Student: The target is a DUF7667 family protein from Bacillales.
Target sequence: MYVVHRVAELLVLSQHRPLTEHEQKEWRESEQFLINREWNLAKLKNFSEMAHMTDDTEWQHEICEKLERMEEAQ
Starting antibody, numbered sequentially along each chain: VH: EVQLQQSGPELVKPGASVKISCKASGYNFTVNNINWVKQSHGKSLEWIGDIFPGEDVTSYNQKFKARATLTVDKSSSTAYMELRSLTSEDSAVYYCVKVEYYGLTPLITDVWGTGTTVTVSS VL: DIVMTQSPASLAVSLGQRATISCRASKSLDEEDVIFLHWYQQKPGQPPKLLIYLVSNLESGVPVRFSGSGSGTDFTLNIHPVEEEDVATYYCQHVSLRLVTFGSGTKLEIK

This is the structural model for those sequences.
């Protein structure tokens, strides 16, 4: 996942010097993306339980497909 | 400055559909969830759903799931909410809202759109 | 699903006095150490504005005369001292993985 790699680079850089304004912006955007992604993963897993309980096969497929896409982006 | 500019007011008949736009500027559109919220005539707020533009992931309040569709156009940084089979109870102001987080702590809303008034009349 | 019940529906307070607004959850919100309960202020003709997040944390730029507290099912927003600019409607909000819910609102007026 490119975002995780960039965060690691910025973390290493920050140990040797202050980040530039551009690098600080990249850090904040990367942090927000990762947090939003993790929250949405948790939501999808929770909704997967609901789709199973209601036997909604179409919704189960939609959730599965979205989870696979998010895993590929990793 | 982060801004969410919504489309203008809509006057529609019962049974019709409406599609509201929300153009984002001042931040990377793909990074944060966009929520949609209904406020009927100064009453309590209702959450319709959200969309994560970065990975095109949607979730809905079950009350609206059958009638609402959330989409995005990443090239224009615009989110859309379509609401179908309108009734007079759908007359409200609709907001798009950018979700922000402080560190690892999820906050749902801090930047609200300009609002779109929808009036459903016969 | 969790329902947020807000009281009072309206409140009139003299300048300089304390306003107390209550929000009750239909189930305890003490699952882990984090309670996603927030407070918003809405002035006429404007969208809501975040005041307090995670029960008791002030949003940037919010005066310290606003405070939040609570646990379990019972949460409060306090305004002390009340000023003219505080005339607004106040909403609590709870966030879960499945649903975002809002209280019914409390209209604050100066008497």
């Amino acid at each position: 996942m490119y975002v995780v790699h960039r965060v690691a680079e910025l973390l290493v850089l920050s140990q040797h010097r202050p980040l530039t304004e551009h690098e600080q912006k990249e850090w904040r955007e990367s942090e927000q993306f990762l947090i939003n992604r993790e929250w949405n993963l948790a939501k999808l897993k929770n909704f997967s339980e609901m789709a199973h309980m209601t036997d909604d096969t179409e919704w189960q497929h939609e959730i599965c497909e979205k989870l696979e896409r998010m895993e590929e982006a990793q | 400055e982060v801004q969410l500019q919504q489309s203008g007011p809509e006057l529609v008949k019962p049974g019709a559909s409406v599609k509201i736009s929300c153009k984002a500027s001042g931040y990377n559109f793909t990074v944060n969830n966009i929520n949609w919220v209904k406020q009927s005539h100064g009453k309590s707020l209702e959450w319709i759903g959200d969309i994560f533009p970065g990975e095109d992931v949607t979730s809905y309040n079950q009350k609206f799931k059958a009638r609402a569709t959330l989409t995005v156009d990443k090239s224009s940084s615009t989110a859309y909410m379509e609401l179908r089979s309108l009734t007079s109870e759908d007359s409200a102001v609709y907001y798009c809202v950018k979700v922000e987080y402080y560190g690892l702590t999820p906050l749902i809303t801090d930047v609200w759109g300009t609002g779109t008034t929808v009036t459903v009349s016969s | 699903d969790i329902v947020m019940t807000q009281s009072p529906a309206s409140l009139a307070v003299s300048l300089g006095q304390r306003a107390t607004i209550s929000c009750r959850a239909s189930k305890s919100l003490d699952e882990e150490d984090v309670i996603f309960l927030h407070w918003y202020q809405q002035k006429p003709g404007q969208p809501p504005k975040l005041l307090i997040y995670l029960v008791s944390n002030l949003e940037s730029g919010v005066p310290v005369r606003f405070s939040g507290s609570g646990s379990g099912t019972d949460f409060t927003l306090n305004i002390h001292p009340v000023e003219e600019e505080d005339v607004a409607t106040y909403y609590c909000q709870h966030v879960s993985l499945r649903l975002v819910t809002f209280g019914s609102g409390t209209k604050l007026e100066i008497k």
Every structure and binding outcome discussed here is computed, not measured. Take heavy Asp56Trp in CDR-H2 with heavy Tyr101Phe in CDR-H3. Does this pair disrupt the binder's association with the target?

Tutor: No, association is predicted to be essentially unaffected, so the starting design remains the incumbent. Heavy Asp56 makes a backbone hydrogen bond to the target's Lys66, and Trp56 finds no steady contact. Heavy Phe101 keeps everything Tyr101 had: packing on the target's Ile35, Asn36 and Trp39, and a backbone hydrogen bond to Gln32. Presumably the aromatic ring matters more to those contacts than the hydroxyl that is removed.

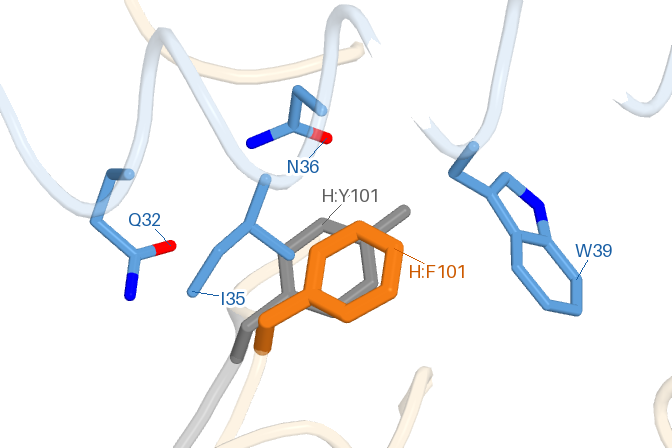
Heavy Tyr101Phe with the target's Gln32, Ile35, Asn36 and Trp39; old side chain gray, new one orange, target residues blue. Here and below, any dashes link polar atoms that lie close in one sampled model; the text follows the consensus of the predictions, so the two can differ.

Student: If we introduced heavy Gly103Val in CDR-H3 and light Phe36Tyr in CDR-L1, should we expect the binder to improve?

Tutor: No, expect no meaningful change; the incumbent stays. Heavy Gly103 hardly meets the target, whereas Val103 packs on its Glu31 and Ile35 and adds a backbone hydrogen bond to Glu31. Light Tyr36 still packs on the target's Trp39, as Phe36 did. Nearby, though, heavy Tyr101 loses its packing on Asn36 and heavy Pro106 its packing on Trp39, which may offset the gain.

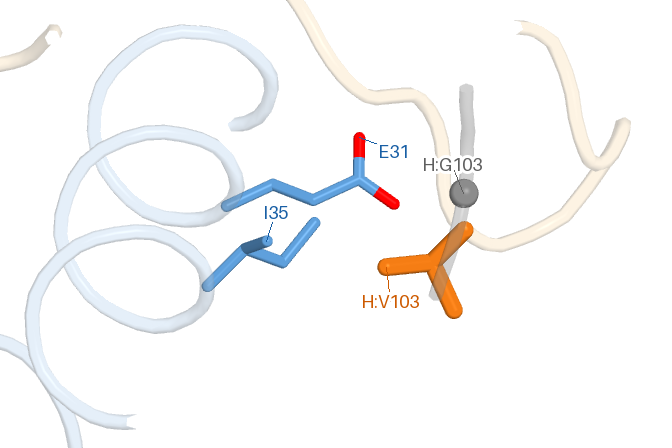
Heavy Gly103Val beside the target's Glu31 and Ile35.

Student: Kindly let me know what you would expect heavy Val31Leu in CDR-H1 and light Leu97Asp in CDR-L3 to do to the strength of binding, if anything.

Tutor: Probably weaken it, and by a large margin, so neither is kept. In the incumbent, heavy Val31 packs on the target's Glu29, Gln32 and Phe33 and makes a backbone hydrogen bond to Asn36. Light Leu97 packs on Trp39, Ala42, Lys43 and Asn46. The variant has no reliable modelled placement, so its new contacts can't be read. A charged aspartate replacing an oily side chain against Trp39 is a plausible culprit, but the two substitutions aren't separated.

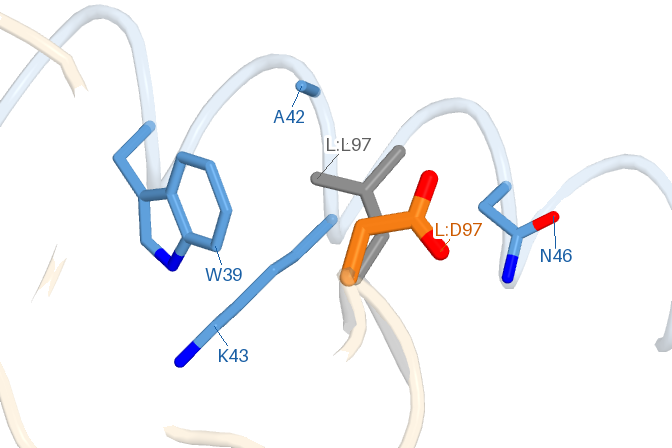
Light Leu97Asp with the target's Trp39, Ala42, Lys43 and Asn46.

Student: How is the thermodynamic favourability of binding affected by heavy Asn33Asp in CDR-H1 together with heavy Phe52Trp in CDR-H2?

Tutor: It is predicted to go up, and both substitutions join the incumbent. Heavy Asp33 keeps the hydrogen bonds Asn33 made to the target's Asn36 and Asn40, and adds a salt bridge with Lys43. Heavy Trp52 still packs on Phe33, Asn36, Arg37 and Asn40, and now also reaches Met70. In exchange, heavy Glu55 loses its salt bridge with Arg37. The new negative charge facing Lys43 probably helps, though this variant can't divide the credit.

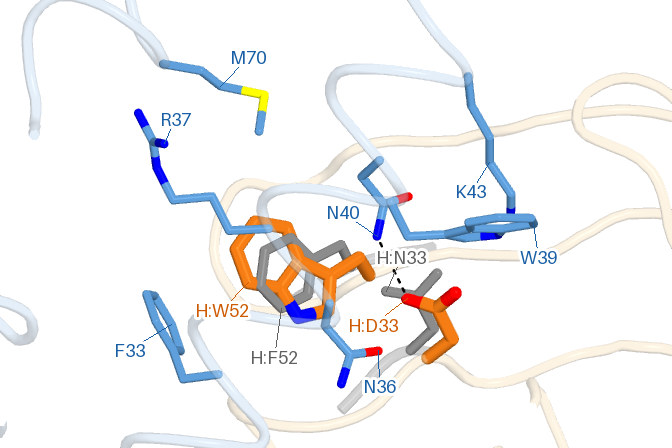
Heavy Asn33Asp and Phe52Trp with the target's Phe33, Asn36, Arg37, Trp39, Asn40, Lys43 and Met70.

Student: Now heavy Trp52Phe, which reverses a recent change, plus Tyr101Ile and Leu107Arg, both in CDR-H3. Does this trio disrupt association?

Tutor: No, the prediction is about level, and the incumbent is retained. Heavy Phe52 gives up the target's Met70 but holds the other four residues, while heavy Glu55 regains its salt bridge with Arg37. Heavy Ile101 keeps Ile35 and the backbone hydrogen bond to Gln32, but loses Tyr101's packing and hydrogen bond at Asn36. Residue 107 has no steady contact either way. Either aromatic ring seems serviceable at 52, so the previous gain may owe more to Asp33.

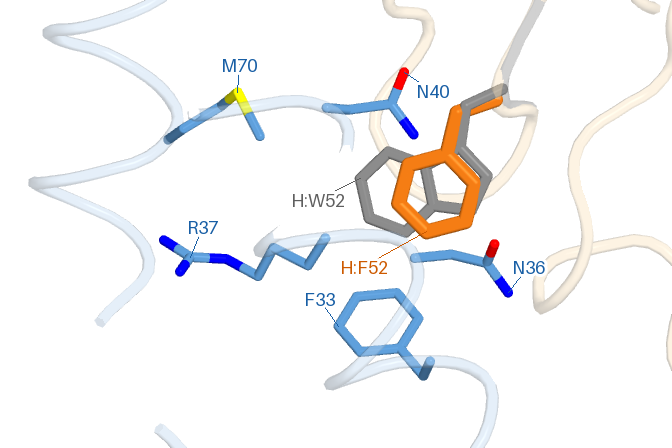
Heavy Trp52Phe with the target's Phe33, Asn36, Arg37, Asn40 and Met70.

Student: If we introduced heavy Asn32Ser in CDR-H1 and light Phe36Leu in CDR-L1, should the binder improve?

Tutor: Yes, improvement is expected, and both are carried forward. The contacts explain it only partly. Heavy Asn32 had a hydrogen bond to the target's Gln32; the smaller Ser32 lacks it and comes only marginally near Asn36. Light Leu36 packs on Trp39 just as Phe36 did. Elsewhere, heavy Trp52 lets go of Met70 and heavy Glu55 recovers its salt bridge with Arg37. That regained charge pairing may contribute.

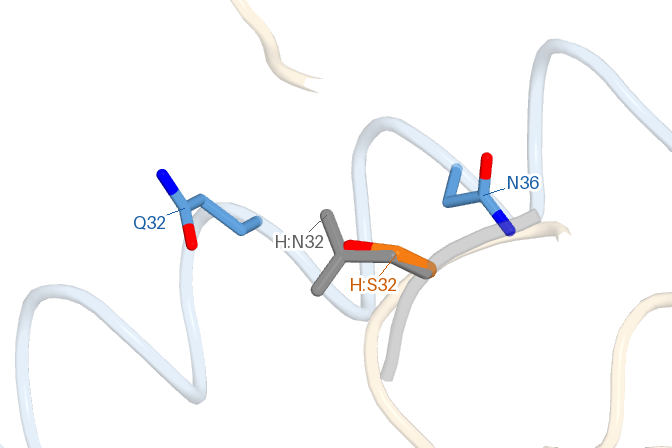
Heavy Asn32Ser with the target's Gln32 and Asn36.

Student: And heavy Glu55Phe in CDR-H2 with light Leu97Val in CDR-L3? What would you expect them to do to binding strength?

Tutor: Probably weaken it, so the incumbent stands. Heavy Glu55 packs on the target's Arg37 and Met70, forms a salt bridge with Arg37, and has a backbone hydrogen bond to Lys66. Phe55 instead packs on Phe33, Arg69, Met70 and Ala73, with a backbone hydrogen bond to Arg69. Light Val97 retains all of Leu97's contacts. The likelier cost is therefore the lost negative charge opposite Arg37, which extra oily contact apparently doesn't repay.

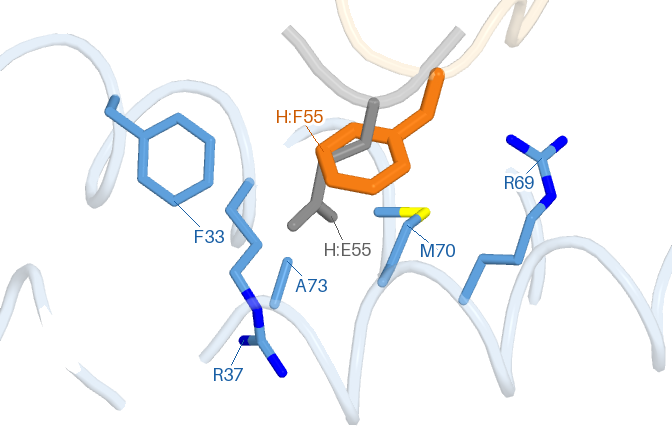
Heavy Glu55Phe with the target's Phe33, Arg37, Arg69, Met70 and Ala73.

Student: How is favourability affected by heavy Asp110Glu in CDR-H3 and light Arg98Ile in CDR-L3?

Tutor: It is predicted to be unaffected, and the incumbent doesn't change. Heavy residue 110 has no steady contact before or after. Light Arg98 hydrogen-bonds to both the backbone and side chain of the target's Asn46, and packs on Asn46, Phe47 and Met50. Ile98 loses the hydrogen bonds but keeps all the packing. An oily side chain suits Phe47 and Met50, which may make up for the loss.

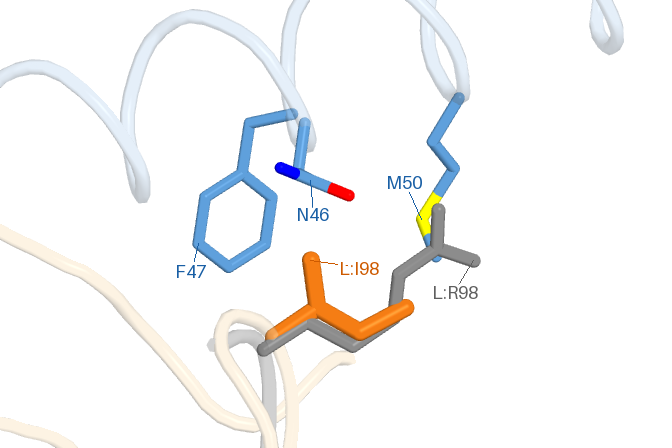
Light Arg98Ile with the target's Asn46, Phe47 and Met50.

Student: Does heavy Tyr101Lys in CDR-H3, paired with light Leu36Met in CDR-L1, disrupt association?

Tutor: No, no real effect is predicted, and neither is adopted. Heavy Tyr101 packs on the target's Ile35 and Asn36 and hydrogen-bonds to Asn36; Lys101 packs on Trp39 instead. Light Met36 holds Trp39 as Leu36 did. Heavy Leu104 and Pro106 lose their packing on Ile35 and Trp39, while heavy Ser59 gains a hydrogen bond to Lys43. Position 101 looks tolerant, perhaps because its contacts carry little of the binding.

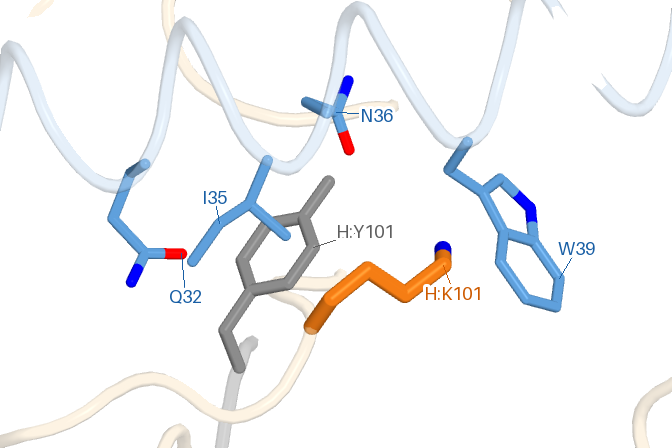
Heavy Tyr101Lys with the target's Gln32, Ile35, Asn36 and Trp39.

Student: If we introduced heavy Trp52Phe, heavy Tyr101Phe and light Arg98Tyr, in CDR-H2, CDR-H3 and CDR-L3, should we expect a better binder?

Tutor: No, expect a steep decline; the incumbent holds. Yet the contacts hardly show why. Heavy Phe52 keeps Trp52's four partners, and heavy Phe101 even adds packing on the target's Trp39 and a backbone hydrogen bond to Gln32. Light Tyr98 keeps the packing on Asn46, Phe47 and Met50 but loses Arg98's hydrogen bonds, a loss Ile98 also had without apparent harm. Both heavy-chain substitutions appeared earlier in variants that ranked level, so suspicion falls on the bulky Tyr98, without proof.

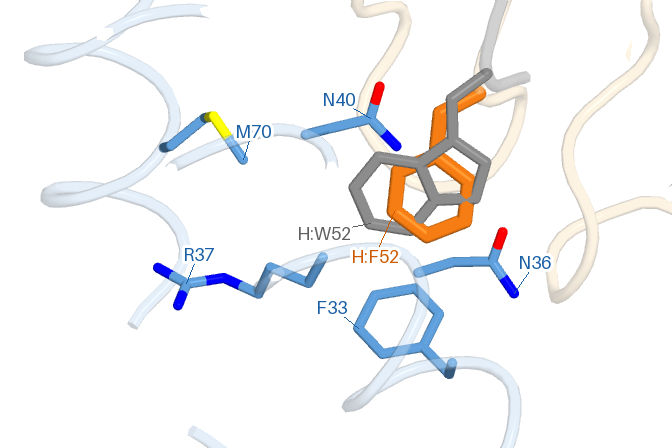
Heavy Trp52Phe with the target's Phe33, Asn36, Arg37, Asn40 and Met70.

Student: What would you expect from heavy Tyr101Asn in CDR-H3 with light Leu97Arg and Arg98Ile, both in CDR-L3?

Tutor: Probably stronger binding, so all three enter the incumbent. Heavy Asn101 abandons Tyr101's contacts with the target's Ile35 and Asn36. Light Arg97 still packs on Trp39, Ala42, Lys43 and Asn46, and light Ile98 on Asn46, Phe47 and Met50. Heavy Thr30 newly packs on Phe33. Ile98 ranked level in its earlier variant, so the gain may lie with the other changes or with the combination; the contacts don't settle it.

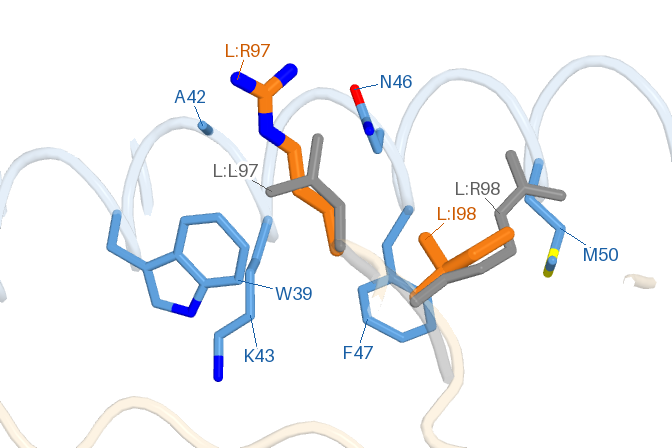
Light Leu97Arg and Arg98Ile with the target's Trp39, Ala42, Lys43, Asn46, Phe47 and Met50.

Student: How does heavy Asp56His in CDR-H2, with Asn101Leu and Tyr102Asn in CDR-H3, affect favourability?

Tutor: It is predicted to leave it about where it was, so the incumbent remains. Heavy His56 loses Asp56's backbone hydrogen bond and only grazes the target's Lys66. Leu101 packs on Gln32 and Ile35, where Asn101 had no steady contact. Residue 102 makes none in either form, and heavy Thr30 loses Phe33. The oily contact gained at 101 may simply balance what goes elsewhere.

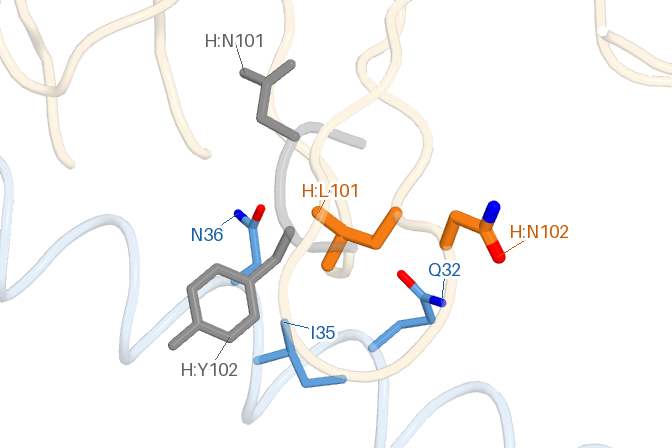
Heavy Asn101Leu and Tyr102Asn with the target's Gln32, Ile35 and Asn36, the old binder laid onto the new pose.

Student: Does heavy Gly103Pro with heavy Leu107His, both in CDR-H3, disrupt association?

Tutor: No, association is predicted to be much the same, and the incumbent is kept. Heavy Pro103 packs on the target's Ile35, which Gly103 doesn't steadily touch; residue 107 stays without steady contact. One added contact at this spot seems worth little, as with Val103 earlier.

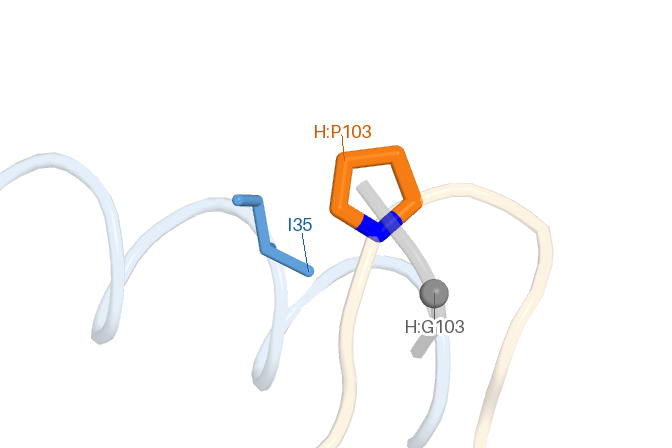
Heavy Gly103Pro beside the target's Ile35.

Student: If we introduced heavy Asn28Asp and Asp33Gln in CDR-H1, plus Trp52Phe in CDR-H2, would the binder improve?

Tutor: No, expect a decline; none is carried forward. Heavy Asn28 packs on and hydrogen-bonds to the target's Glu29, while Asp28 keeps the packing but sets like charges close together. Gln33 retains a hydrogen bond to Asn40 but loses the one to Asn36 and the salt bridge with Lys43. Phe52 loses packing on Arg37. The charge changes at 28 and 33 are the likeliest causes, though they can't be told apart.

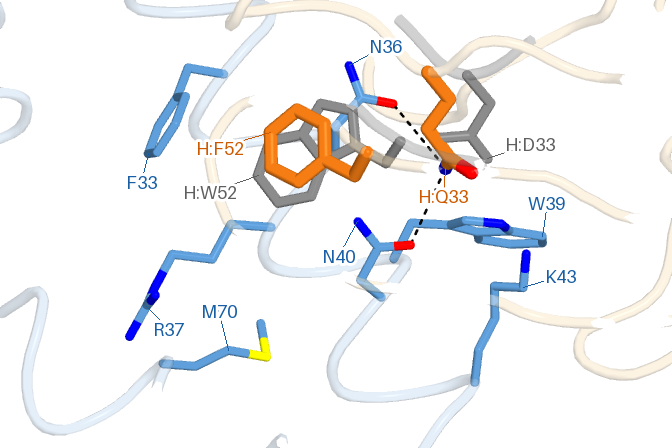
Heavy Trp52Phe and Asp33Gln with the target's Phe33, Asn36, Arg37, Trp39, Asn40, Lys43 and Met70.

Student: Kindly tell me what heavy Gly54Phe in CDR-H2 and heavy Tyr102Trp in CDR-H3 would do to binding strength.

Tutor: Probably weaken it greatly, so the incumbent is unchanged. Heavy Phe54 packs on the target's Phe33 and Ala73, which Gly54 hardly meets, and heavy Glu55 adds a salt bridge with Arg69. But heavy Asn28 loses Glu29 entirely and heavy Thr30 loses Phe33. Trp102 gains only marginal contact. Two much bulkier side chains may disturb the fit of CDR-H1, but which one is responsible is unresolved.

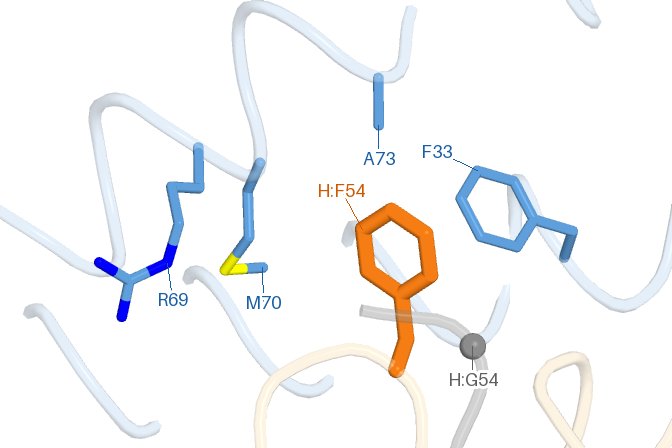
Heavy Gly54Phe with the target's Phe33, Arg69, Met70 and Ala73.

Student: Which design stands at the end, and what does it teach?

Tutor: The best is the variant that brought in heavy Asn101, light Arg97 and light Ile98, on top of heavy Ser32, Asp33 and Trp52 and light Leu36. It is predicted to bind far better than the start.
Final antibody: VH: EVQLQQSGPELVKPGASVKISCKASGYNFTVSDINWVKQSHGKSLEWIGDIWPGEDVTSYNQKFKARATLTVDKSSSTAYMELRSLTSEDSAVYYCVKVENYGLTPLITDVWGTGTTVTVSS VL: DIVMTQSPASLAVSLGQRATISCRASKSLDEEDVILLHWYQQKPGQPPKLLIYLVSNLESGVPVRFSGSGSGTDFTLNIHPVEEEDVATYYCQHVSRILVTFGSGTKLEIK

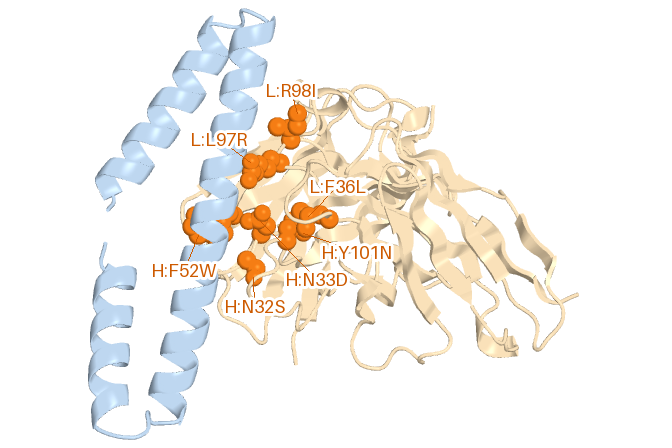
The whole final complex, target pale blue and binder pale orange, with side chains that differ from the start as orange spheres.

Student: So what does this target want from a binder?

Tutor: The predictions favor negative charge against its basic residues. Heavy Asp33 and Asp50 face Lys43, and heavy Glu55 faces Arg37. Losing the charge at 33 or 55 coincided with weaker predicted binding, though always in company; Asp50 was never varied. Heavy 52 wants an aromatic side chain over Phe33, Asn36 and Asn40, with Trp and Phe both plausible.

On the light chain, position 36 needs an oily side chain against Trp39: Phe, Tyr, Leu and Met all keep that contact. Position 97 accepts Leu, Val or Arg, while Asp is a risk. Position 98 suits Ile or Arg, and Tyr is suspect.

Heavy 101 and 103 tolerate much, so they are poor places to look for large gains. Avoid an acid at heavy 28, beside Glu29, and be wary of bulk at heavy 54 and 102. These last cautions come from combined substitutions, so each deserves testing alone.